# An antibody Fv against the small subunit of acetolactate synthase

The target was the small subunit of acetolactate synthase from Candidatus Roizmanbacteria, possibly a single domain of it.

Target sequence: MGVGTESVFKNKFMKKIHTITVISENKPGVLYRIADLFLRRKINVEELHVGKTKNPNISLFTIKIEDHEDVIGKVVKQINKIIEVYEVKYE

Starting Fv sequence: VH: EVQLVESGGGLVQPGGSLRLSCAASGFPFSIFSMSWVRQAPGKGLEWVATINNDGSNKYYLDSVKGRFTISRDSSKNTLYLQMNSLRAEDTAVYYCAPDLEGITSYWGQGTLVTVSS VL: DIQMTQSPSSLSASVGDRVTITCKASQNVENYLAWYQQKPGKAPKTLIYLASNRQTGVPSRFSGSGSGTDFTLTISSLQPEDFATYFCLQDKSNRWTFGQGTKVEIK

The predicted pose of the binder on its target:
Amino acid sequence: MGVGTESVFKNKFMKKIHTITVISENKPGVLYRIADLFLRRKINVEELHVGKTKNPNISLFTIKIEDHEDVIGKVVKQINKIIEVYEVKYE
Amino acid sequence: EVQLVESGGGLVQPGGSLRLSCAASGFPFSIFSMSWVRQAPGKGLEWVATINNDGSNKYYLDSVKGRFTISRDSSKNTLYLQMNSLRAEDTAVYYCAPDLEGITSYWGQGTLVTVSS
Amino acid sequence: DIQMTQSPSSLSASVGDRVTITCKASQNVENYLAWYQQKPGKAPKTLIYLASNRQTGVPSRFSGSGSGTDFTLTISSLQPEDFATYFCLQDKSNRWTFGQGTKVEIK
Repeated sequence: MGVGTESVFKNKFMKKIHTITVISENKPGVLYRIADLFLRRKINVEELHVGKTKNPNISLFTIKIEDHEDVIGKVVKQINKIIEVYEVKYE
Repeated sequence: EVQLVESGGGLVQPGGSLRLSCAASGFPFSIFSMSWVRQAPGKGLEWVATINNDGSNKYYLDSVKGRFTISRDSSKNTLYLQMNSLRAEDTAVYYCAPDLEGITSYWGQGTLVTVSS
Repeated sequence: DIQMTQSPSSLSASVGDRVTITCKASQNVENYLAWYQQKPGKAPKTLIYLASNRQTGVPSRFSGSGSGTDFTLTISSLQPEDFATYFCLQDKSNRWTFGQGTKVEIK
């Protein structure tokens, strides 16, 4: 049986919607490099918004994907390695 | 990891001057605007000043305009607040914070400024 | 300047209660709204950034909602450690403005 224990286990390994926030230089090609990371890992992006901030040289990305948290953590690390990316967080 | 260390606070008489410093690390300092925020004992948070990335634009709380000067030195990753003509109402803990364009999650521990006769 | 009107200024609640705190901006700030928690003698701690995103390590009982001018911080089941003062901040403009704060007291 173990209903309570199985529920906790399932929650830890279930796919969830995660929001990734990226602050980057506002330059051509940044969107492509981020999207390429998702393509290579075969991750479907559920929602994406990108736009300028009050500093026109900076872009703010909000990206929603549904996956396991460990996959999100790996993707966030890869996004952080992009030269034009200044900050990346997820929840 | 973003780190912010404020210093230069102390006890000063009304009319006196102090210069605060904020040593910053863990983010590309020269890219982002920086702000000073203060909190008087037992009171809420109050924005004081902002300086844009290259220092060409500076913004001030009306009550400190003309008395305080915000500045930055990107070669030292340091933000400054020169405070002149200090008044009792300037007594507060002063924090620096980077403007990460909607991610305003980073604070230092603050430095206390006390303006008292 | 953008004025931030936070309400209530204080409240008392019991452990387990749902607590709602609101901020209203005098102008459209889009989603550039953050919520902070501050305990006596401590620096503020970020709870929510960009209106609805929880900061790493913040318990799921905290949630933020709203956009434009009307924003809400909700604590779904108040815990003893949630006794604190809460502030909103708009950083849409270079001239930041904070709400005046809401002190949450545990009955």

The site was a surface of β-strands and adjoining loops, with nonpolar I23, I58 and L60 set among Y86 and charged K54, E87, K89 and E91. Antibody residues are prefixed HC (heavy chain) or LC (light chain), and unprefixed residues belong to the target. Numbering is sequential along each chain.

All structures were generated by modelling, and all binding effects were predicted from them rather than measured. Each step mutated the running best, initially the starting Fv.

## 1. HC F32W and LC R54K

This variant's engagement with the target likely remained steady, and neither mutation was kept. In CDR-H1, HC W32 covered I23, I58 and Y86 as phenylalanine had, although neighboring HC P28 and HC I31 lost some packing. In CDR-L2, LC K54 kept the backbone hydrogen bond to E91 and added a salt bridge. Gains and losses may have cancelled.

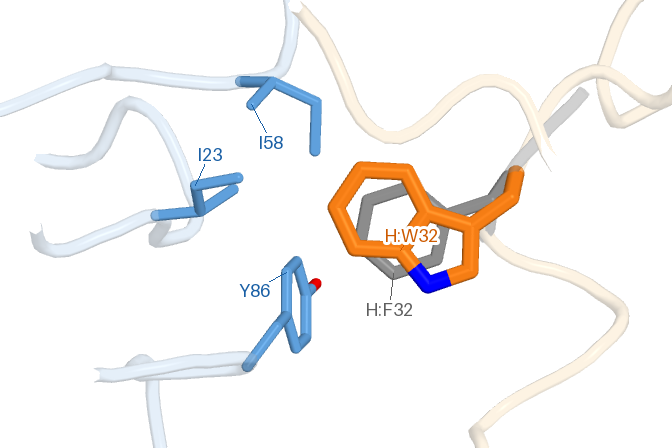
HC F32W beside target I23, I58 and Y86, with the old side chain gray, the new one orange and target residues blue. Dashes in these pictures mark polar contacts in a single prediction; the text counts only contacts that most of the models share.

## 2. HC E101D and LC L50N

Versus the running best, this pair was predicted to bind far worse, and no reliable complex emerged. HC E101 in CDR-H3 had hydrogen-bonded to T53, packed against T53 and I58, and formed a salt bridge with K54. Aspartate kept the charge but shortened the reach, while LC N50 put a polar amide where leucine had met L60. Either could have been responsible.

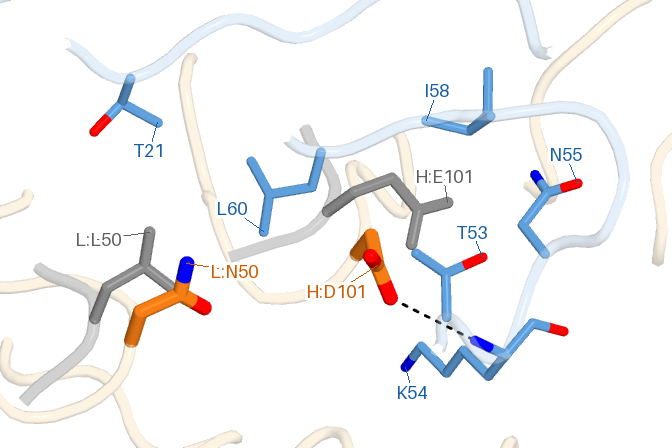
HC E101D and LC L50N with target T21, T53, K54, N55, I58 and L60.

## 3. HC E101R and LC K92Y

As a result of these mutations, much predicted affinity was lost, and the Fv could not be placed with confidence. LC K92 in CDR-L3 had only grazed K54. Charge reversal at HC 101 was the likelier cause, since it exchanged the salt-bridge partner of K54 for another cation.

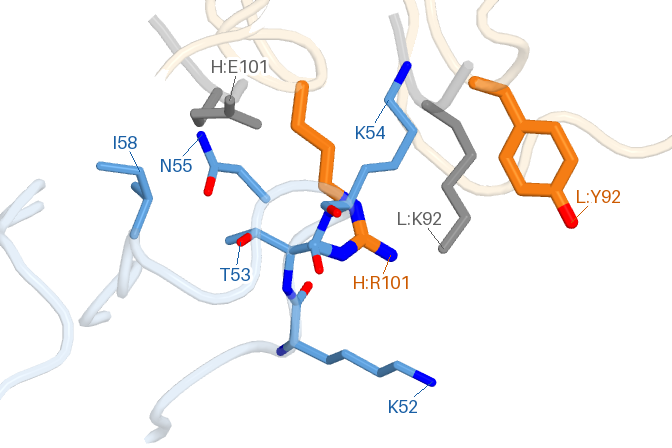
HC E101R and LC K92Y with target K52, T53, K54, N55 and I58.

## 4. HC L100F and LC N94F

The computed effect of this pair on binding was favorable, and the variant became the running best. LC F94 in CDR-L3 lay against K54 as asparagine had, but an aromatic ring offers more surface to a lysine's hydrocarbon stem. HC F100, like the leucine before it, made only glancing contact, while nearby HC I103 and HC Y106 gained packing against E87. The benefit could not be assigned to either mutation alone.

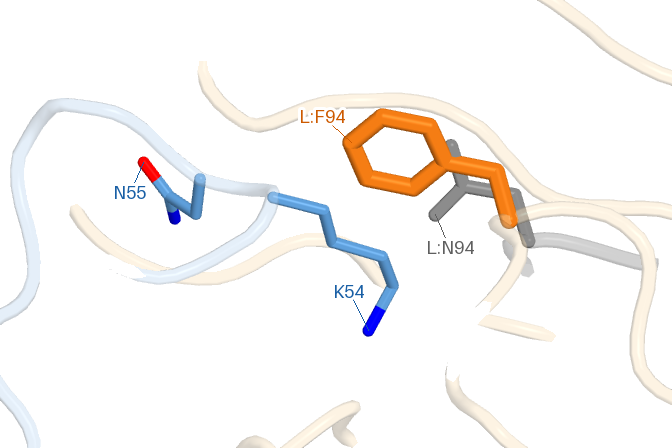
LC N94F beside target K54 and N55.

## 5. HC N53L and LC D91T

This variant's engagement with the target likely faded sharply, leaving no dependable model of the complex. HC N53 in CDR-H2 had brushed N55 and N57, a polar setting for leucine. LC D91 in CDR-L3 had bonded to K54 through its backbone, which threonine could also do in principle. The lost negative charge or an altered loop shape may have mattered, but the contacts did not settle this.

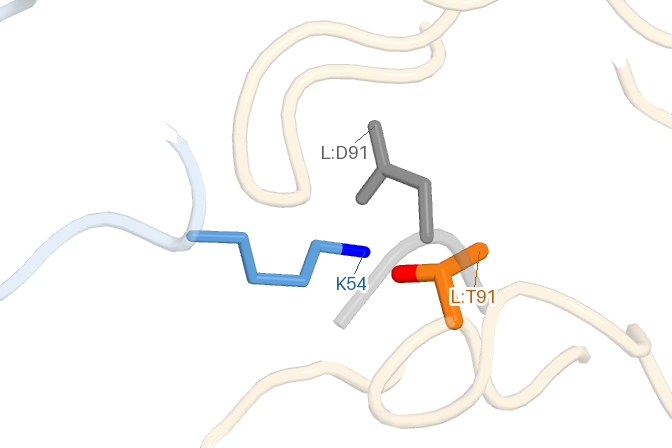
LC D91T beside target K54.

## 6. HC P28R and HC I103M

Versus the running best, this pair was predicted to bind better, and both mutations were carried forward. HC R28 in CDR-H1 preserved proline's packing against Y86 and added a hydrogen bond to the backbone of I83. In CDR-H3, HC M103 extended isoleucine's contact with I23 and E87 to T21 and K89, although HC Y106 no longer packed against E87. Both new side chains were long and flexible, which probably helped them reach more of the surface.

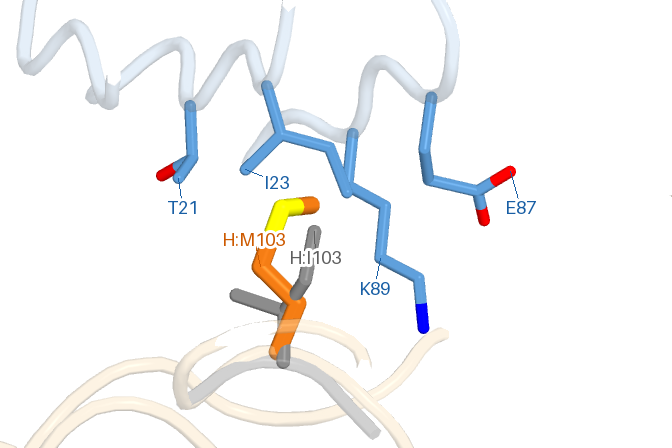
HC I103M with target T21, I23, E87 and K89.

## 7. HC E101N and LC S93H

As a result of these mutations, predicted affinity was lost. HC N101 still touched T53 but gave up the packing against I58 and the salt bridge with K54. LC H93 gained a backbone hydrogen bond to K54, which serine had scarcely touched. That bond apparently could not make up for a shorter, uncharged residue at HC 101.

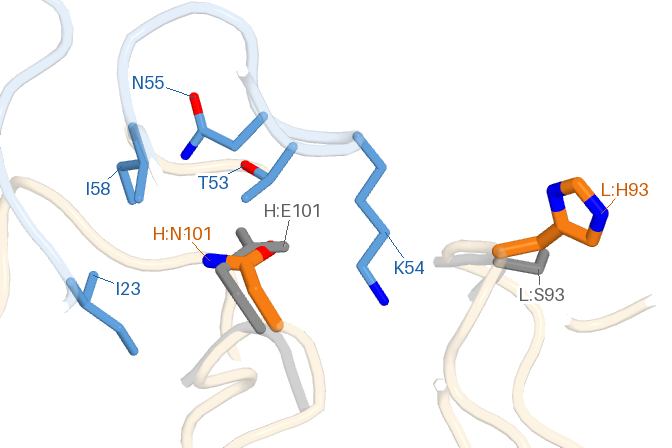
HC E101N and LC S93H with target I23, T53, K54, N55 and I58.

## 8. LC Y49R and LC N53H

The modelled effect of this pair on binding was detrimental, despite new contacts. LC R49, a framework residue, still lay against K89 and gained a hydrogen bond to T21. LC H53 in CDR-L2 packed against T19 and E91 and hydrogen-bonded to E91, where asparagine had made little contact. Meanwhile, HC Y106 replaced LC Q55 in bonding to K89. Exchanging an aromatic ring for a positive charge beside K89 may have outweighed the gains.

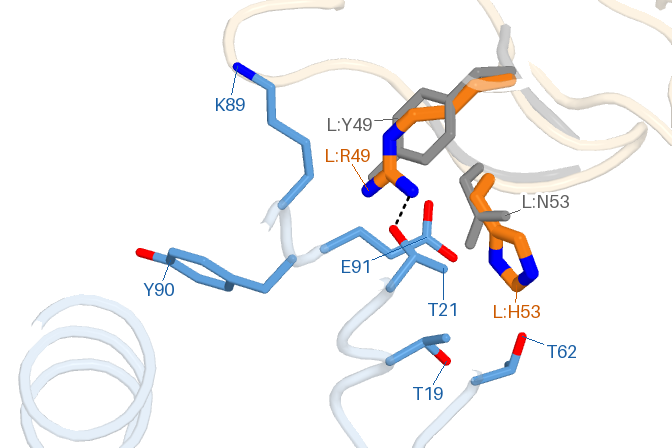
LC Y49R and LC N53H with target T19, T21, T62, K89, Y90 and E91.

## 9. HC T104P and LC N53M

This variant's engagement with the target likely intensified, and it became the running best. Both original residues had made only marginal contact. LC M53 now spread across T19, T21 and E91, and HC P104 in CDR-H3 packed against K89, perhaps also stiffening its loop. Threonine methyl groups and the stems of charged residues can make good partners for such nonpolar side chains.

Elsewhere, HC R28 gained a hydrogen bond to the V85 backbone and LC Y49 one to T21, while HC Y106 took over from LC Q55 at K89.

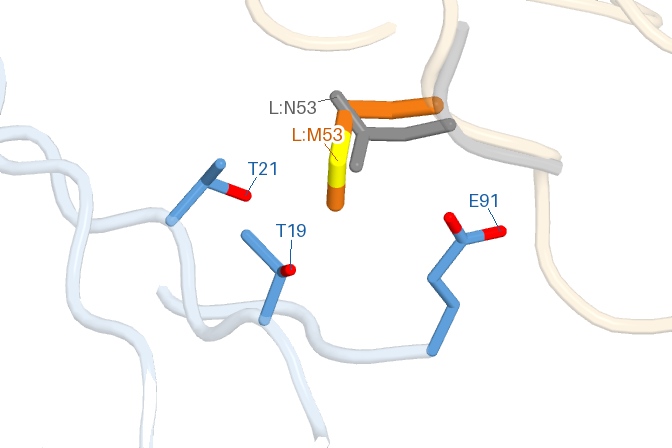
LC N53M with target T19, T21 and E91.

## 10. HC M103F and LC Y49Q

Versus the running best, this pair was predicted to bind far worse. HC F103 kept contact with T21, I23 and K89 but not with E87 and V88, which methionine had also covered. LC Q49 lost tyrosine's hydrogen bond and packing at T21 and hardly reached K89, and HC P104 lost its packing there too. The changes apparently loosened the fit around K89 from both chains.

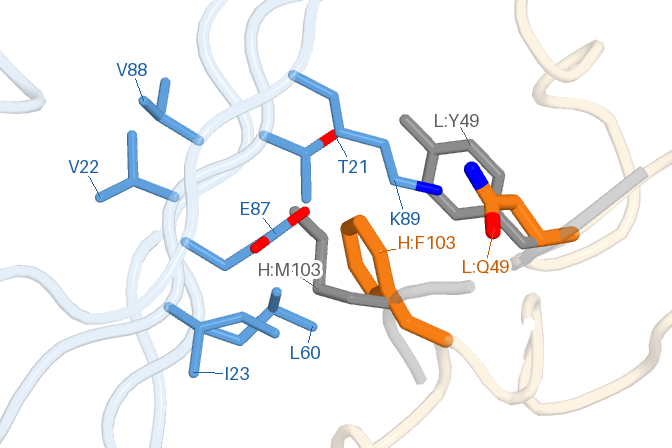
HC M103F and LC Y49Q with target T21, V22, I23, L60, E87, V88 and K89.

## 11. LC D91E and LC S93T

As a result of these mutations, predicted affinity was neither gained nor lost, and the running best stood. LC E91 retained the negative charge and the backbone hydrogen bond to K54, while LC T93 stayed as peripheral as serine. HC R28 lost its bond to V85 with little apparent cost. Together with step 5, this suggested that LC 91 accepted either acidic residue.

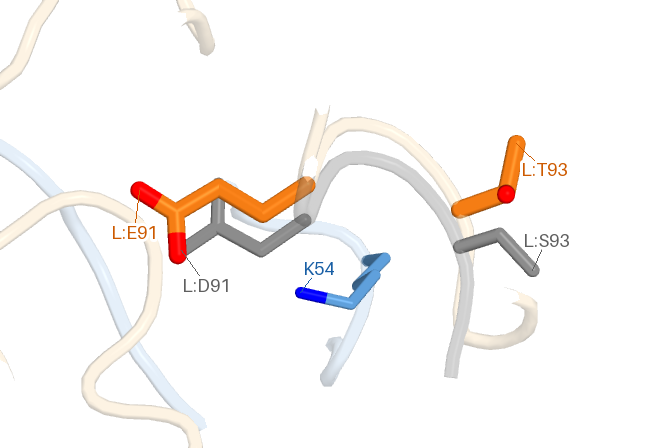
LC D91E and LC S93T beside target K54.

## 12. HC R28P and HC M103P

The predicted effect of this pair on binding was strongly detrimental, with no trustworthy binding mode. Proline at HC 28 could not supply arginine's bonds to the I83 and V85 backbone, but it had been tolerated in the starting Fv. Suspicion therefore fell more on HC P103, which removed a broadly packed side chain and, next to HC P104, may have distorted CDR-H3.

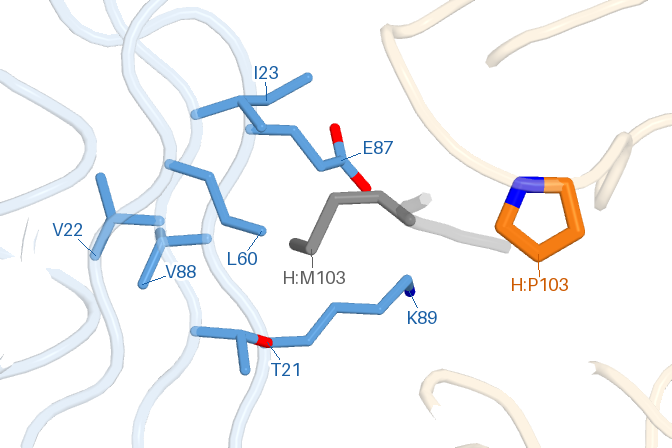
HC M103P, overlaid on the earlier design's pose, with target T21, V22, I23, L60, E87, V88 and K89.

## 13. HC F32Y and LC F94A

This variant's engagement with the target likely fell steeply, and its placement was uncertain. HC Y32 added a hydroxyl to the ring that had nestled against I23, I58 and Y86, while LC A94 removed the ring beside K54. Tryptophan had been tolerated at HC 32, so a poorly placed hydroxyl or the lost CDR-L3 packing seemed likelier than bulk alone.

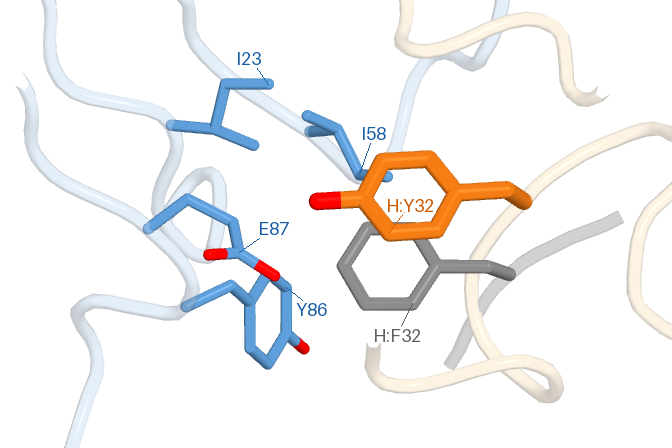
HC F32Y with target I23, I58, Y86 and E87.

## 14. HC R28L and HC E101Q

Versus the running best, this pair was predicted to bind worse. HC L28 still packed against Y86 but could not hydrogen-bond to the I83 and V85 backbone. HC Q101 preserved glutamate's contacts with T53 and I58 and added a bond to the N55 backbone, yet only packed against K54, without the salt bridge. Shape was largely conserved, which pointed to the lost charged groups.

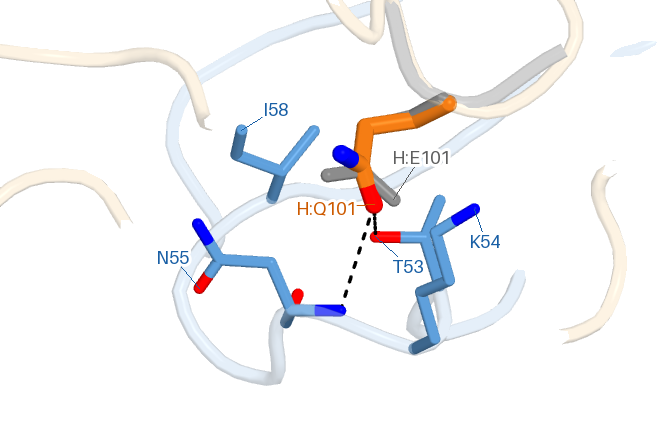
HC E101Q with target T53, K54, N55 and I58.

## 15. LC M53S and LC F94W

As a result of these mutations, predicted affinity was lost. LC S53 touched E91 but no longer reached T19 or T21, and the hydrogen bonds from LC Y49 to T21 and HC Y106 to K89 disappeared. LC W94 kept the packing against K54 and extended to N55. The smaller residue at LC 53 was thus the more plausible cause.

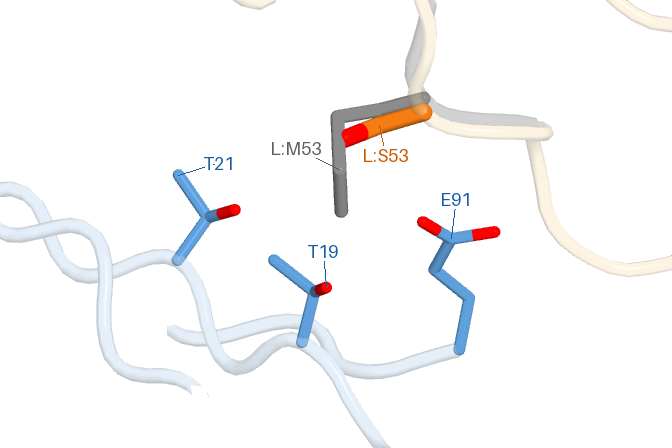
LC M53S with target T19, T21 and E91.

## 16. HC M103Y and LC Y32M

The computed effect of this pair on binding was strongly detrimental. HC Y103 matched methionine's packing and added hydrogen bonds to the backbone of V88 and K89. LC M32 in CDR-L1, however, barely reached L60, where tyrosine had packed, and HC R28 lost its bond to V85. Lost cover over L60 or strain from the rigid ring may have contributed, but the contacts did not explain so large a drop.

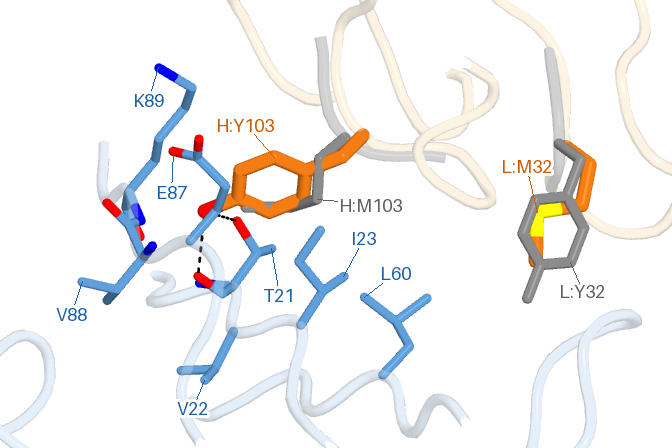
HC M103Y and LC Y32M with target T21, V22, I23, L60, E87, V88 and K89.

## 17. HC M103I and LC M53N

This variant's engagement with the target likely faded markedly. Both mutations restored starting residues. HC I103 no longer covered E87 and V88, and LC N53 withdrew from T19 and T21. HC P104 also lost its packing against K89, and LC Y49 its bond to T21. The methionines together appeared to support neighboring contacts as well as their own.

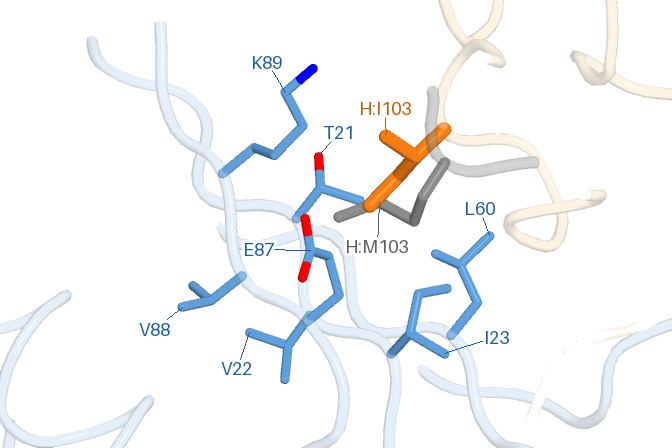
HC M103I with target T21, V22, I23, L60, E87, V88 and K89.

## 18. HC R28N and HC E101T

Versus the running best, this pair was predicted to bind worse. HC N28 made no lasting contact with the target, and HC T101 kept only the packing against T53. A new backbone hydrogen bond from LC S93 to K54 did not compensate. Both replacements were short and neutral, and probably lacked the reach and charge these positions had supplied.

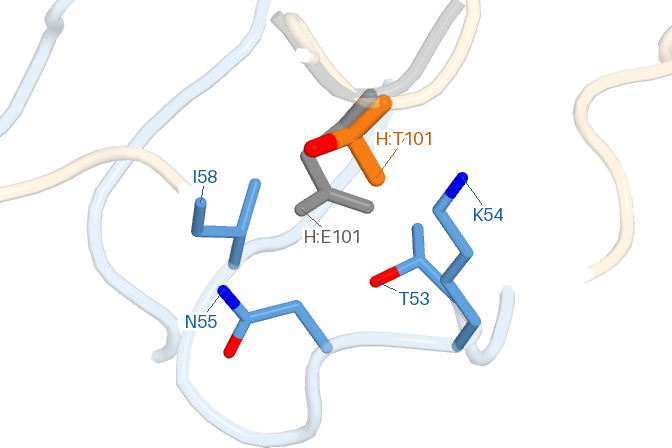
HC E101T with target T53, K54, N55 and I58.

## The resulting design and the target's preferences

The best design was that of step 9, carrying HC P28R, L100F, I103M and T104P with LC N53M and N94F. It was predicted to bind far better than the starting Fv, through a confidently modelled interface.

Final Fv sequence: VH: EVQLVESGGGLVQPGGSLRLSCAASGFRFSIFSMSWVRQAPGKGLEWVATINNDGSNKYYLDSVKGRFTISRDSSKNTLYLQMNSLRAEDTAVYYCAPDFEGMPSYWGQGTLVTVSS VL: DIQMTQSPSSLSASVGDRVTITCKASQNVENYLAWYQQKPGKAPKTLIYLASMRQTGVPSRFSGSGSGTDFTLTISSLQPEDFATYFCLQDKSFRWTFGQGTKVEIK

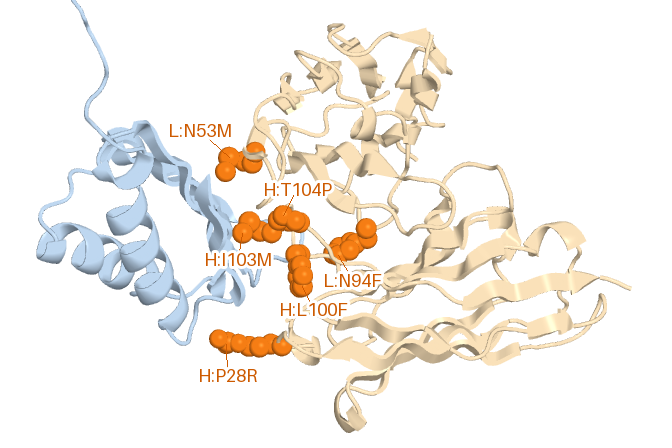
The whole final complex, with the target pale blue, the Fv pale orange and side chains that differ from the start as orange spheres.

Because mutations came in pairs, preferences at single positions remained inferences. Over the target's strands, the predictions favored flexible, nonpolar side chains: HC M103 across T21, I23 and E87 to K89, and LC M53 across T19, T21 and E91. Rings bordered them, with HC P104 and LC Y49 against K89, phenylalanine or tryptophan at HC 32 against I23, I58 and Y86, and LC Y32 joining LC L50 over L60.

Around the target's loops, the predictions favored charge combined with reach. K54 was best served by salt bridges from HC D99 and HC E101, an acidic residue at LC 91 and the ring of LC F94. HC R28 suited the backbone of I83 and V85.

The predictions argued against shortening, neutralizing or reversing HC E101, placing a cation beside K89, putting rings or isoleucine at HC 103, and using small polar residues at LC 53. Extra hydrogen bonds did not rescue variants that gave up packing or a salt bridge.